Mutating a Minibinder Against an Anti-Anti-Sigma Factor from Hahella

The surface that the binder covers consists mainly of two helices and their neighbouring loops, where nonpolar side chains lie among polar and charged ones. It belongs to an anti-anti-sigma regulatory factor from Hahella. The binder, a 90-residue miniprotein, meets it with several strands and their connecting loops.

Target sequence: MSIDSQHDPEQNRLTLNGELTIYCAAEAKAPLLEHKDIDIDLSQLTELDGAGLQLLILAKRDRGARLVNASEAVNKVFSLTGLADMLE

Starting binder: MKYYSPEEILEKAKKLLEEKGIDASDLELSRKPFTLTTKGKEYLAALFKFKEYGDVFVFVEKELKSETGKYTIYFIDNNNNVKAEELDFN

All structures and binding effects described here are inferred by computation, not observed in an experiment. Each step mutates the parent sequence, meaning the best binder so far, and is judged against it.

The first step is V58Q. All told, this variant is predicted to bind the target more weakly. Binder Val58, in strand 4, only grazes target Gln54, and the variant cannot be placed reliably on the target. So little contact hardly explains the loss, although glutamine may support the strand less well than β-branched valine.

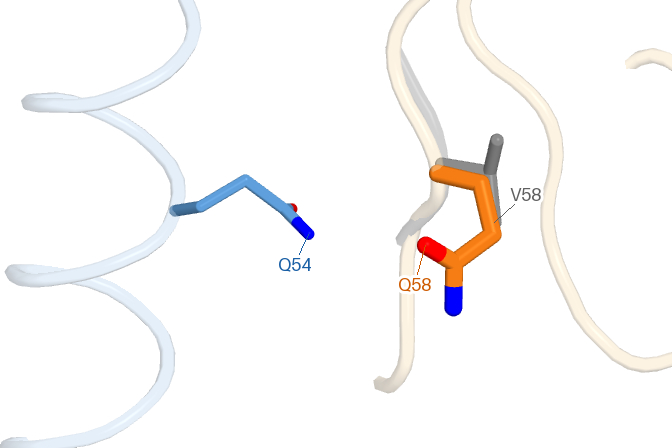
V58Q beside target Gln54, with the old side chain in gray, the new one in orange and the target in blue. The close-ups each come from a single predicted structure, whose polar contacts are dashed; the text goes by what most predictions agree on, which may be fewer bonds.

If R31Y/D55G/F59A is made, the binder is expected to bind far worse. In the parent, loop residue Arg31 hydrogen-bonds to the backbone of target Leu80, loop residue Asp55 rests against target Arg61, and Phe59 in strand 4 covers target Gly50 and Leu53. No dependable pose emerges, and any of the three mutations could be responsible.

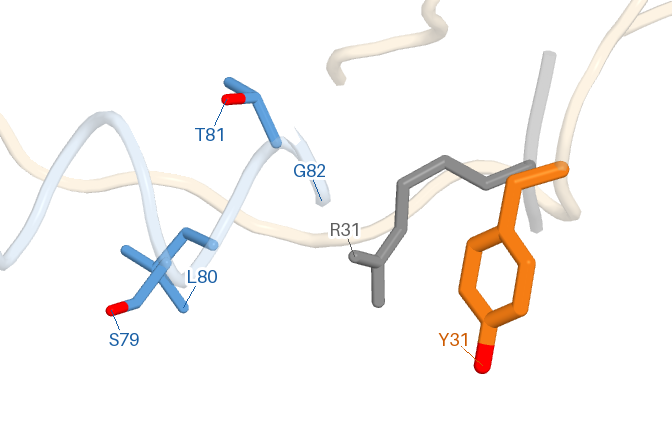
R31Y, laid onto the parent's pose, near target Leu80, Thr81 and Gly82.

With F59L alone, predicted affinity falls sharply, and the binding geometry becomes uncertain. Leucine is still hydrophobic, so greasiness is apparently not enough. Target Gly50 has no side chain, and the space over it probably calls for a broad, flat ring.

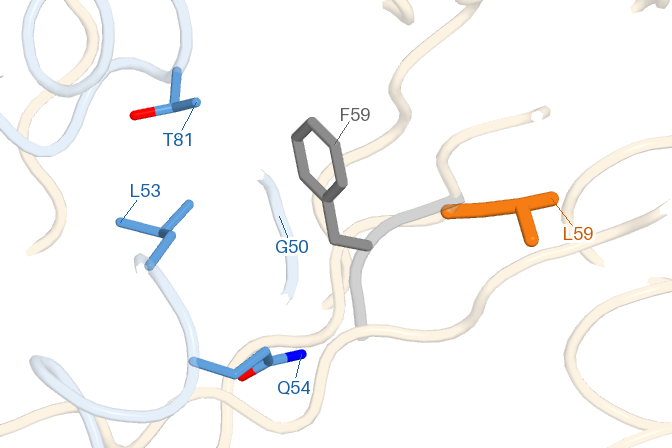
F59L, laid onto the parent's pose, near target Gly50 and Leu53.

The A84W variant is dropped, as it is modelled to bind worse. Binder Ala84, in strand 6, sets its methyl group against target Ile22. The variant has no trustworthy pose, but an indole may simply be too large here.

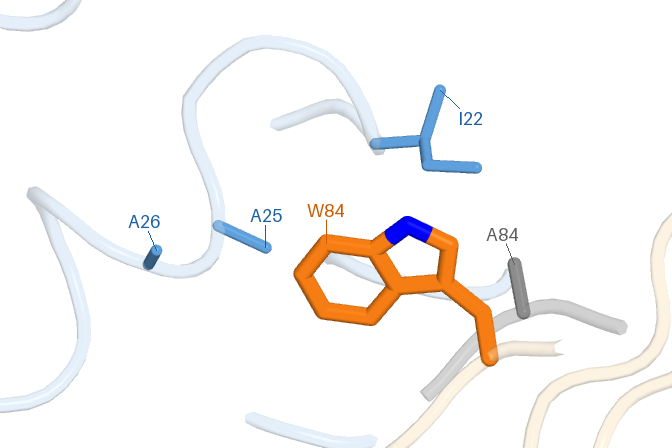
A84W near target Ile22, Ala25 and Ala26.

Overall, L36I/F75L/N79Y is predicted to bind much more weakly. Binder Leu36 in strand 2 and Phe75 in strand 5 only brush target Leu80 and Gln54, respectively, while loop residue Asn79 bonds to target Lys29 through the backbone. The variant's placement is unresolved, and these modest contacts leave the size of the loss unexplained.

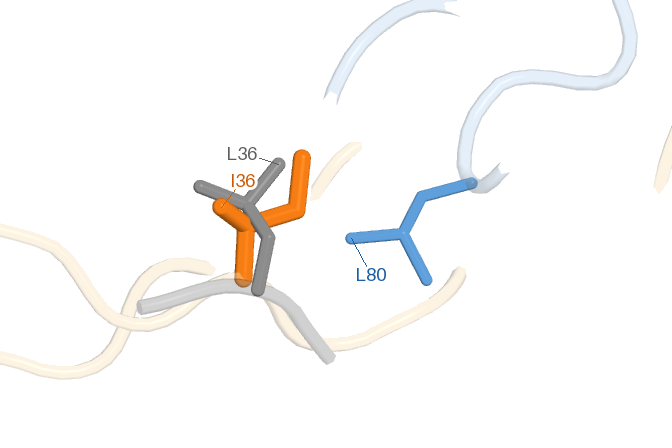
L36I, laid onto the parent's pose, beside target Leu80.

If F34M/F75Y/N80I is introduced, the binder is expected to bind worse. The parent's Phe34, in strand 2, lies on target Leu80 and Thr81. Its Asn80, in strand 6, touches target Leu58 and makes a backbone hydrogen bond to target Lys29. Losing a ring or an amide could matter, as could the hydroxyl added at binder position 75, but there is no reliable complex to tell them apart.

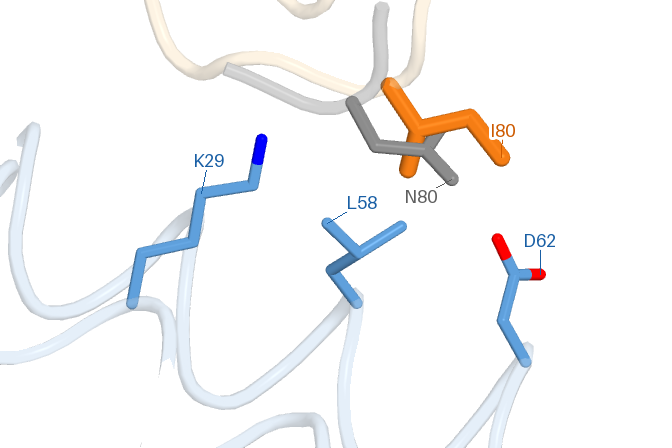
N80I near target Lys29, Leu58 and Asp62.

In the event of Y74G/N80L/A84T, affinity will probably decrease. Binder Tyr74, in strand 5, spreads over target Ile22, Gly50 and Ala51 and forms a backbone hydrogen bond with target Gln54. Glycine removes the ring and may loosen the strand. The pose is uncertain, however, and the two strand 6 mutations may contribute.

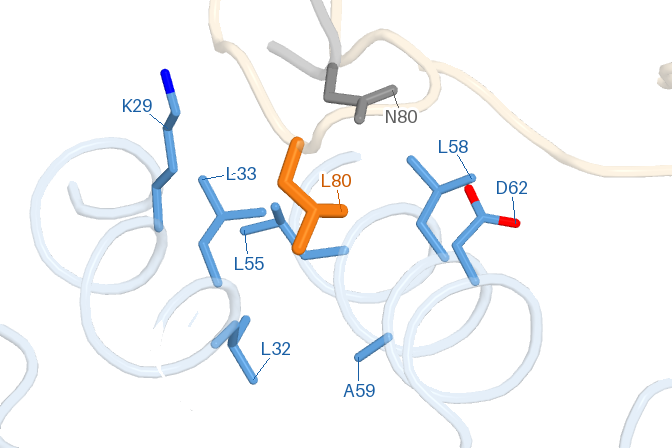
N80L among target Lys29, Leu55, Leu58 and Asp62.

The K39N/L47Q/F59S variant is set aside, with weaker predicted binding. In the parent, loop residue Lys39 forms a salt bridge with target Glu19 and contacts target Glu47, while Leu47 in strand 3 leans on target Leu83. The variant, whose position is unsettled, gives up a charge and two hydrophobic side chains, each a plausible cost.

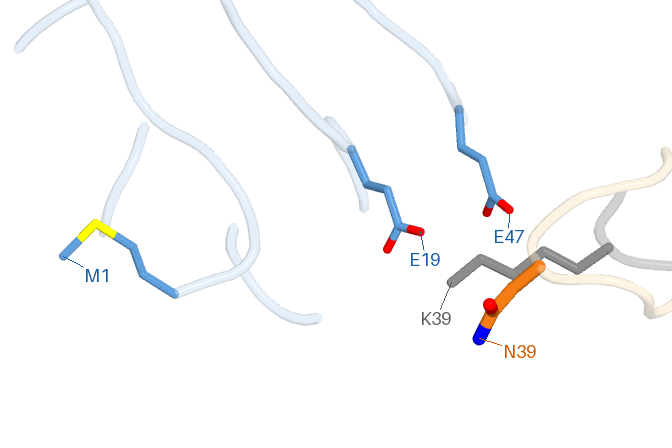
K39N near target Glu19 and Glu47.

Taken together, Y53L/N80S/V82A is computed to bind far more weakly. The binder's loop residue Tyr53 scarcely reaches target Arg61, but its Val82, in strand 6, nestles among target Ala51, Gln54 and Leu55. Shrinking both Val82 and Asn80 may leave this strand poorly packed, though no credible pose is available to confirm it.

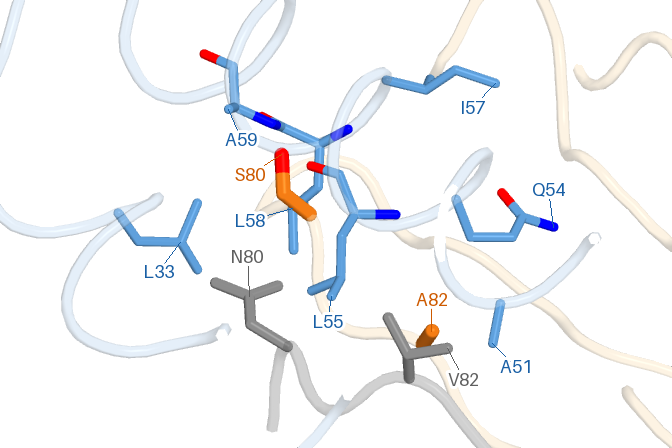
N80S and V82A, laid onto the parent's pose, near target Ala51, Gln54, Leu55 and Leu58.

If R31F/Y74G/N80R is made, the model expects worse binding and finds no clear pose. Phenylalanine cannot supply the side-chain hydrogen bond of binder Arg31, and the Tyr74 ring is again removed. The new arginine may also bring positive charge close to target Lys29. These effects cannot be separated.

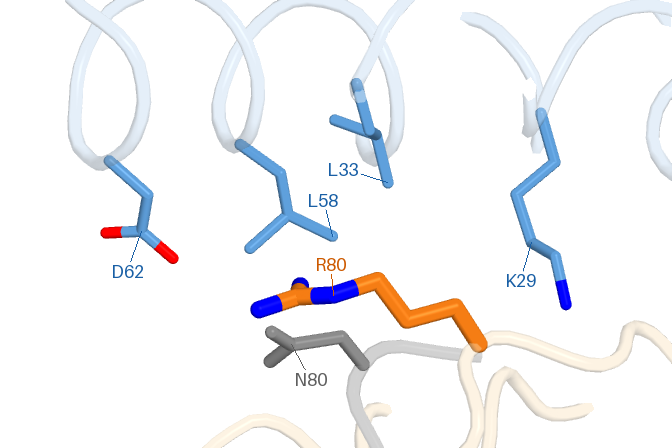
N80R near target Lys29, Leu58 and Asp62.

With L47Q/F59K/I76V, affinity will probably fall steeply. Two hydrophobic binder residues become polar or charged, and Ile76 in strand 5, which touches target Leu58, is shortened. The variant cannot be positioned with confidence. Since even leucine is a poor substitute for binder Phe59, lysine there is a likely contributor.

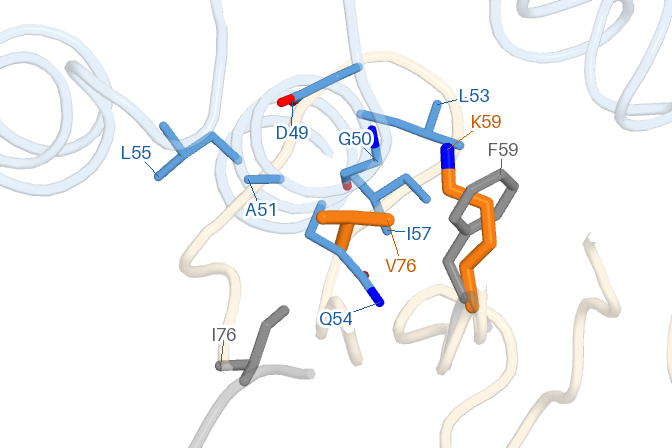
F59K and I76V, laid onto the parent's pose, near target Gly50, Leu53 and Gln54.

The K39R variant is kept, as it is predicted to bind far better. The binder's lysine pairs with target Glu19, whereas the arginine pairs with target Asp49 and lies against target Thr21, Ile22 and Tyr23. The backbone hydrogen bond to target Glu47 remains. Elsewhere, binder Thr38 gains a hydrogen bond to the backbone of target Leu48, and binder Phe59 loses touch with target Leu53. The flat guanidinium group probably suits this site because it can pack and pair with a carboxylate at once. This variant becomes the parent sequence.

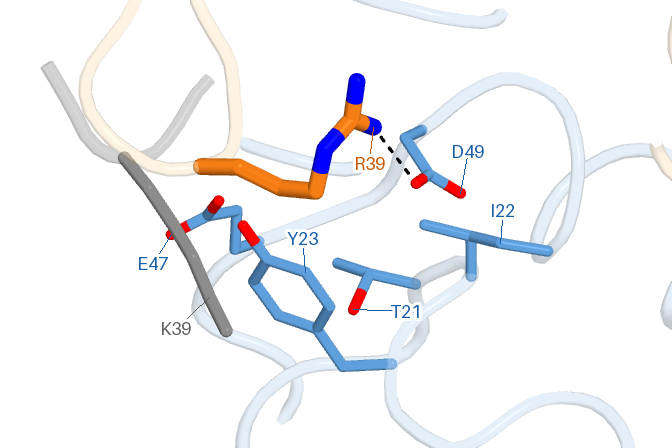
K39R, with the old binder laid onto the new pose, near target Thr21, Ile22, Tyr23, Glu47 and Asp49.

All told, Y53D/F59W/I76S is predicted to bind more strongly. Binder Phe59 now touches only target Gly50, but tryptophan also reaches target Leu53 and Thr81, consistent with a site that favors a broad ring. At binder position 76, serine exchanges isoleucine's packing on target Gln54 for a hydrogen bond and still touches target Leu58. Binder Asp53 just reaches target Arg61, where the tyrosine has no steady contact. Binder Leu36 also gains contact with target Val77, and Arg31 bonds to the backbone of target Thr81. The credit cannot be divided, and all three mutations are carried forward.

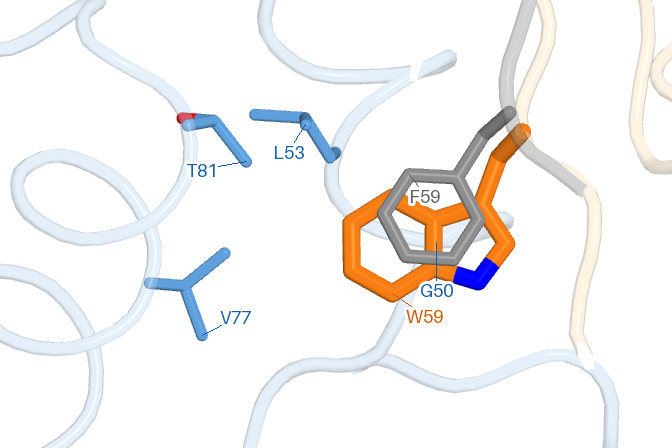
F59W among target Gly50, Leu53, Val77 and Thr81.

If V56N/F57I/S76T is made, the binder is expected to bind better. In strand 4, the parent's Phe57 contacts target Leu83, whereas isoleucine sits against target Leu53, Gln54 and Ile57, keeping the backbone bond to Gln54. Binder Thr76 retains serine's hydrogen bond but loses target Leu58, and binder Asn56 touches target Arg61 less than valine does. Binder Trp59 now reaches target Val77, while Thr38 and Asn79 each lose a hydrogen bond. A closer fit along the target helix may outweigh the losses. All three mutations join the parent sequence.

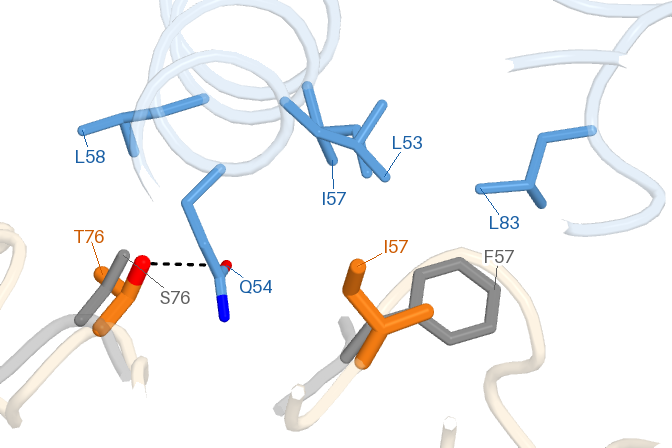
F57I and S76T near target Leu53, Gln54, Ile57 and Leu58.

In the event of R31Y/N56L/A84P, predicted affinity decreases greatly. Binder Tyr31 packs against target Leu80, Thr81 and Gly82 but lacks arginine's hydrogen bonds to that backbone. Binder Leu56 makes fuller contact with target Arg61, and Pro84 still touches target Ile22, although proline may distort its strand. Binder Thr76 also loses its bond to target Gln54, while Asn79 regains its bond to target Lys29. The added packing apparently does not compensate, and the parent stands.

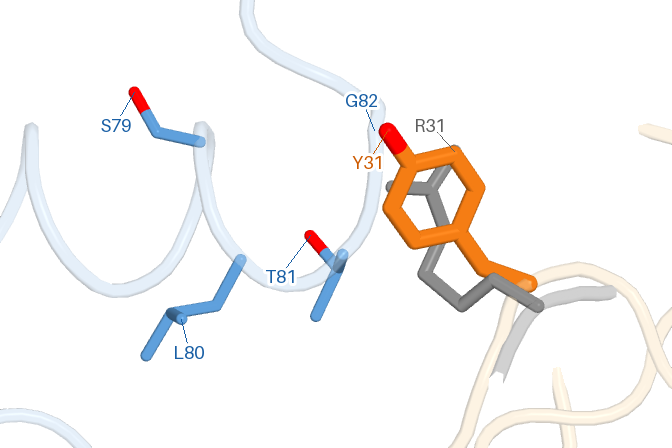
R31Y near target Ser79, Leu80, Thr81 and Gly82.

The G54Y/Y74W/N81W variant is dropped, with far worse predicted binding. The binder's loop residue Gly54 skims target Leu83, but tyrosine finds no steady partner. Binder Trp74 adds contact with target Asp49 yet loses the backbone bond to target Gln54. In strand 6, Trp81 exchanges asparagine's bond to target Lys29 for packing on target Ala51 and Leu55. Binder Trp59 also loses target Val77, so the added bulk may disturb the fit more widely.

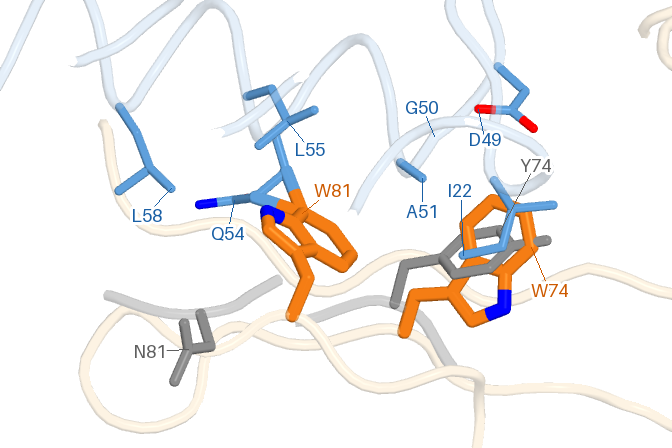
Y74W and N81W near target Ile22, Asp49, Gly50, Ala51, Gln54 and Leu55.

The best design carries K39R/Y53D/V56N/F57I/F59W/I76T. It is predicted to bind far better than the starting binder, and its interface is modelled with confidence.

Final binder: MKYYSPEEILEKAKKLLEEKGIDASDLELSRKPFTLTTRGKEYLAALFKFKEDGDNIVWVEKELKSETGKYTIYFTDNNNNVKAEELDFN

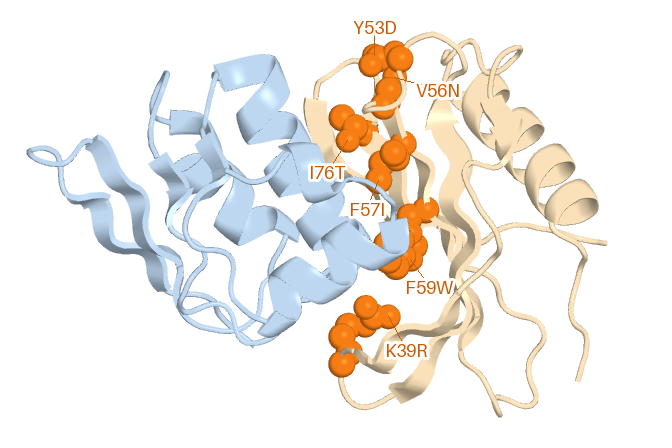
The final complex, with the target in pale blue, the binder in pale orange and the side chains that differ from the start as orange spheres.

For this target, the predictions favor a hydrophobic centre bordered by specific polar contacts. The best-supported choices, each tested by a single mutation, are arginine at binder position 39, beside target Asp49 and Tyr23, and an aromatic ring at position 59, over target Gly50. In the best design that ring is tryptophan, and binder Ile57, Tyr74, Val82 and a small Ala84 extend the packing along the target's central helix and onto its Ile22. At the border, binder Arg31 bonds to the backbone of target Leu80 and Thr81, Thr76 to target Gln54, and Asn80 and Asn81 to target Lys29, while Asp53 pairs with target Arg61. Evidence for these border positions comes only from combined mutations. The predictions argue against nonaromatic residues at binder position 59, glutamine at 58, bulk at 84 and, more tentatively, trading the border's hydrogen bonds for large hydrophobic side chains.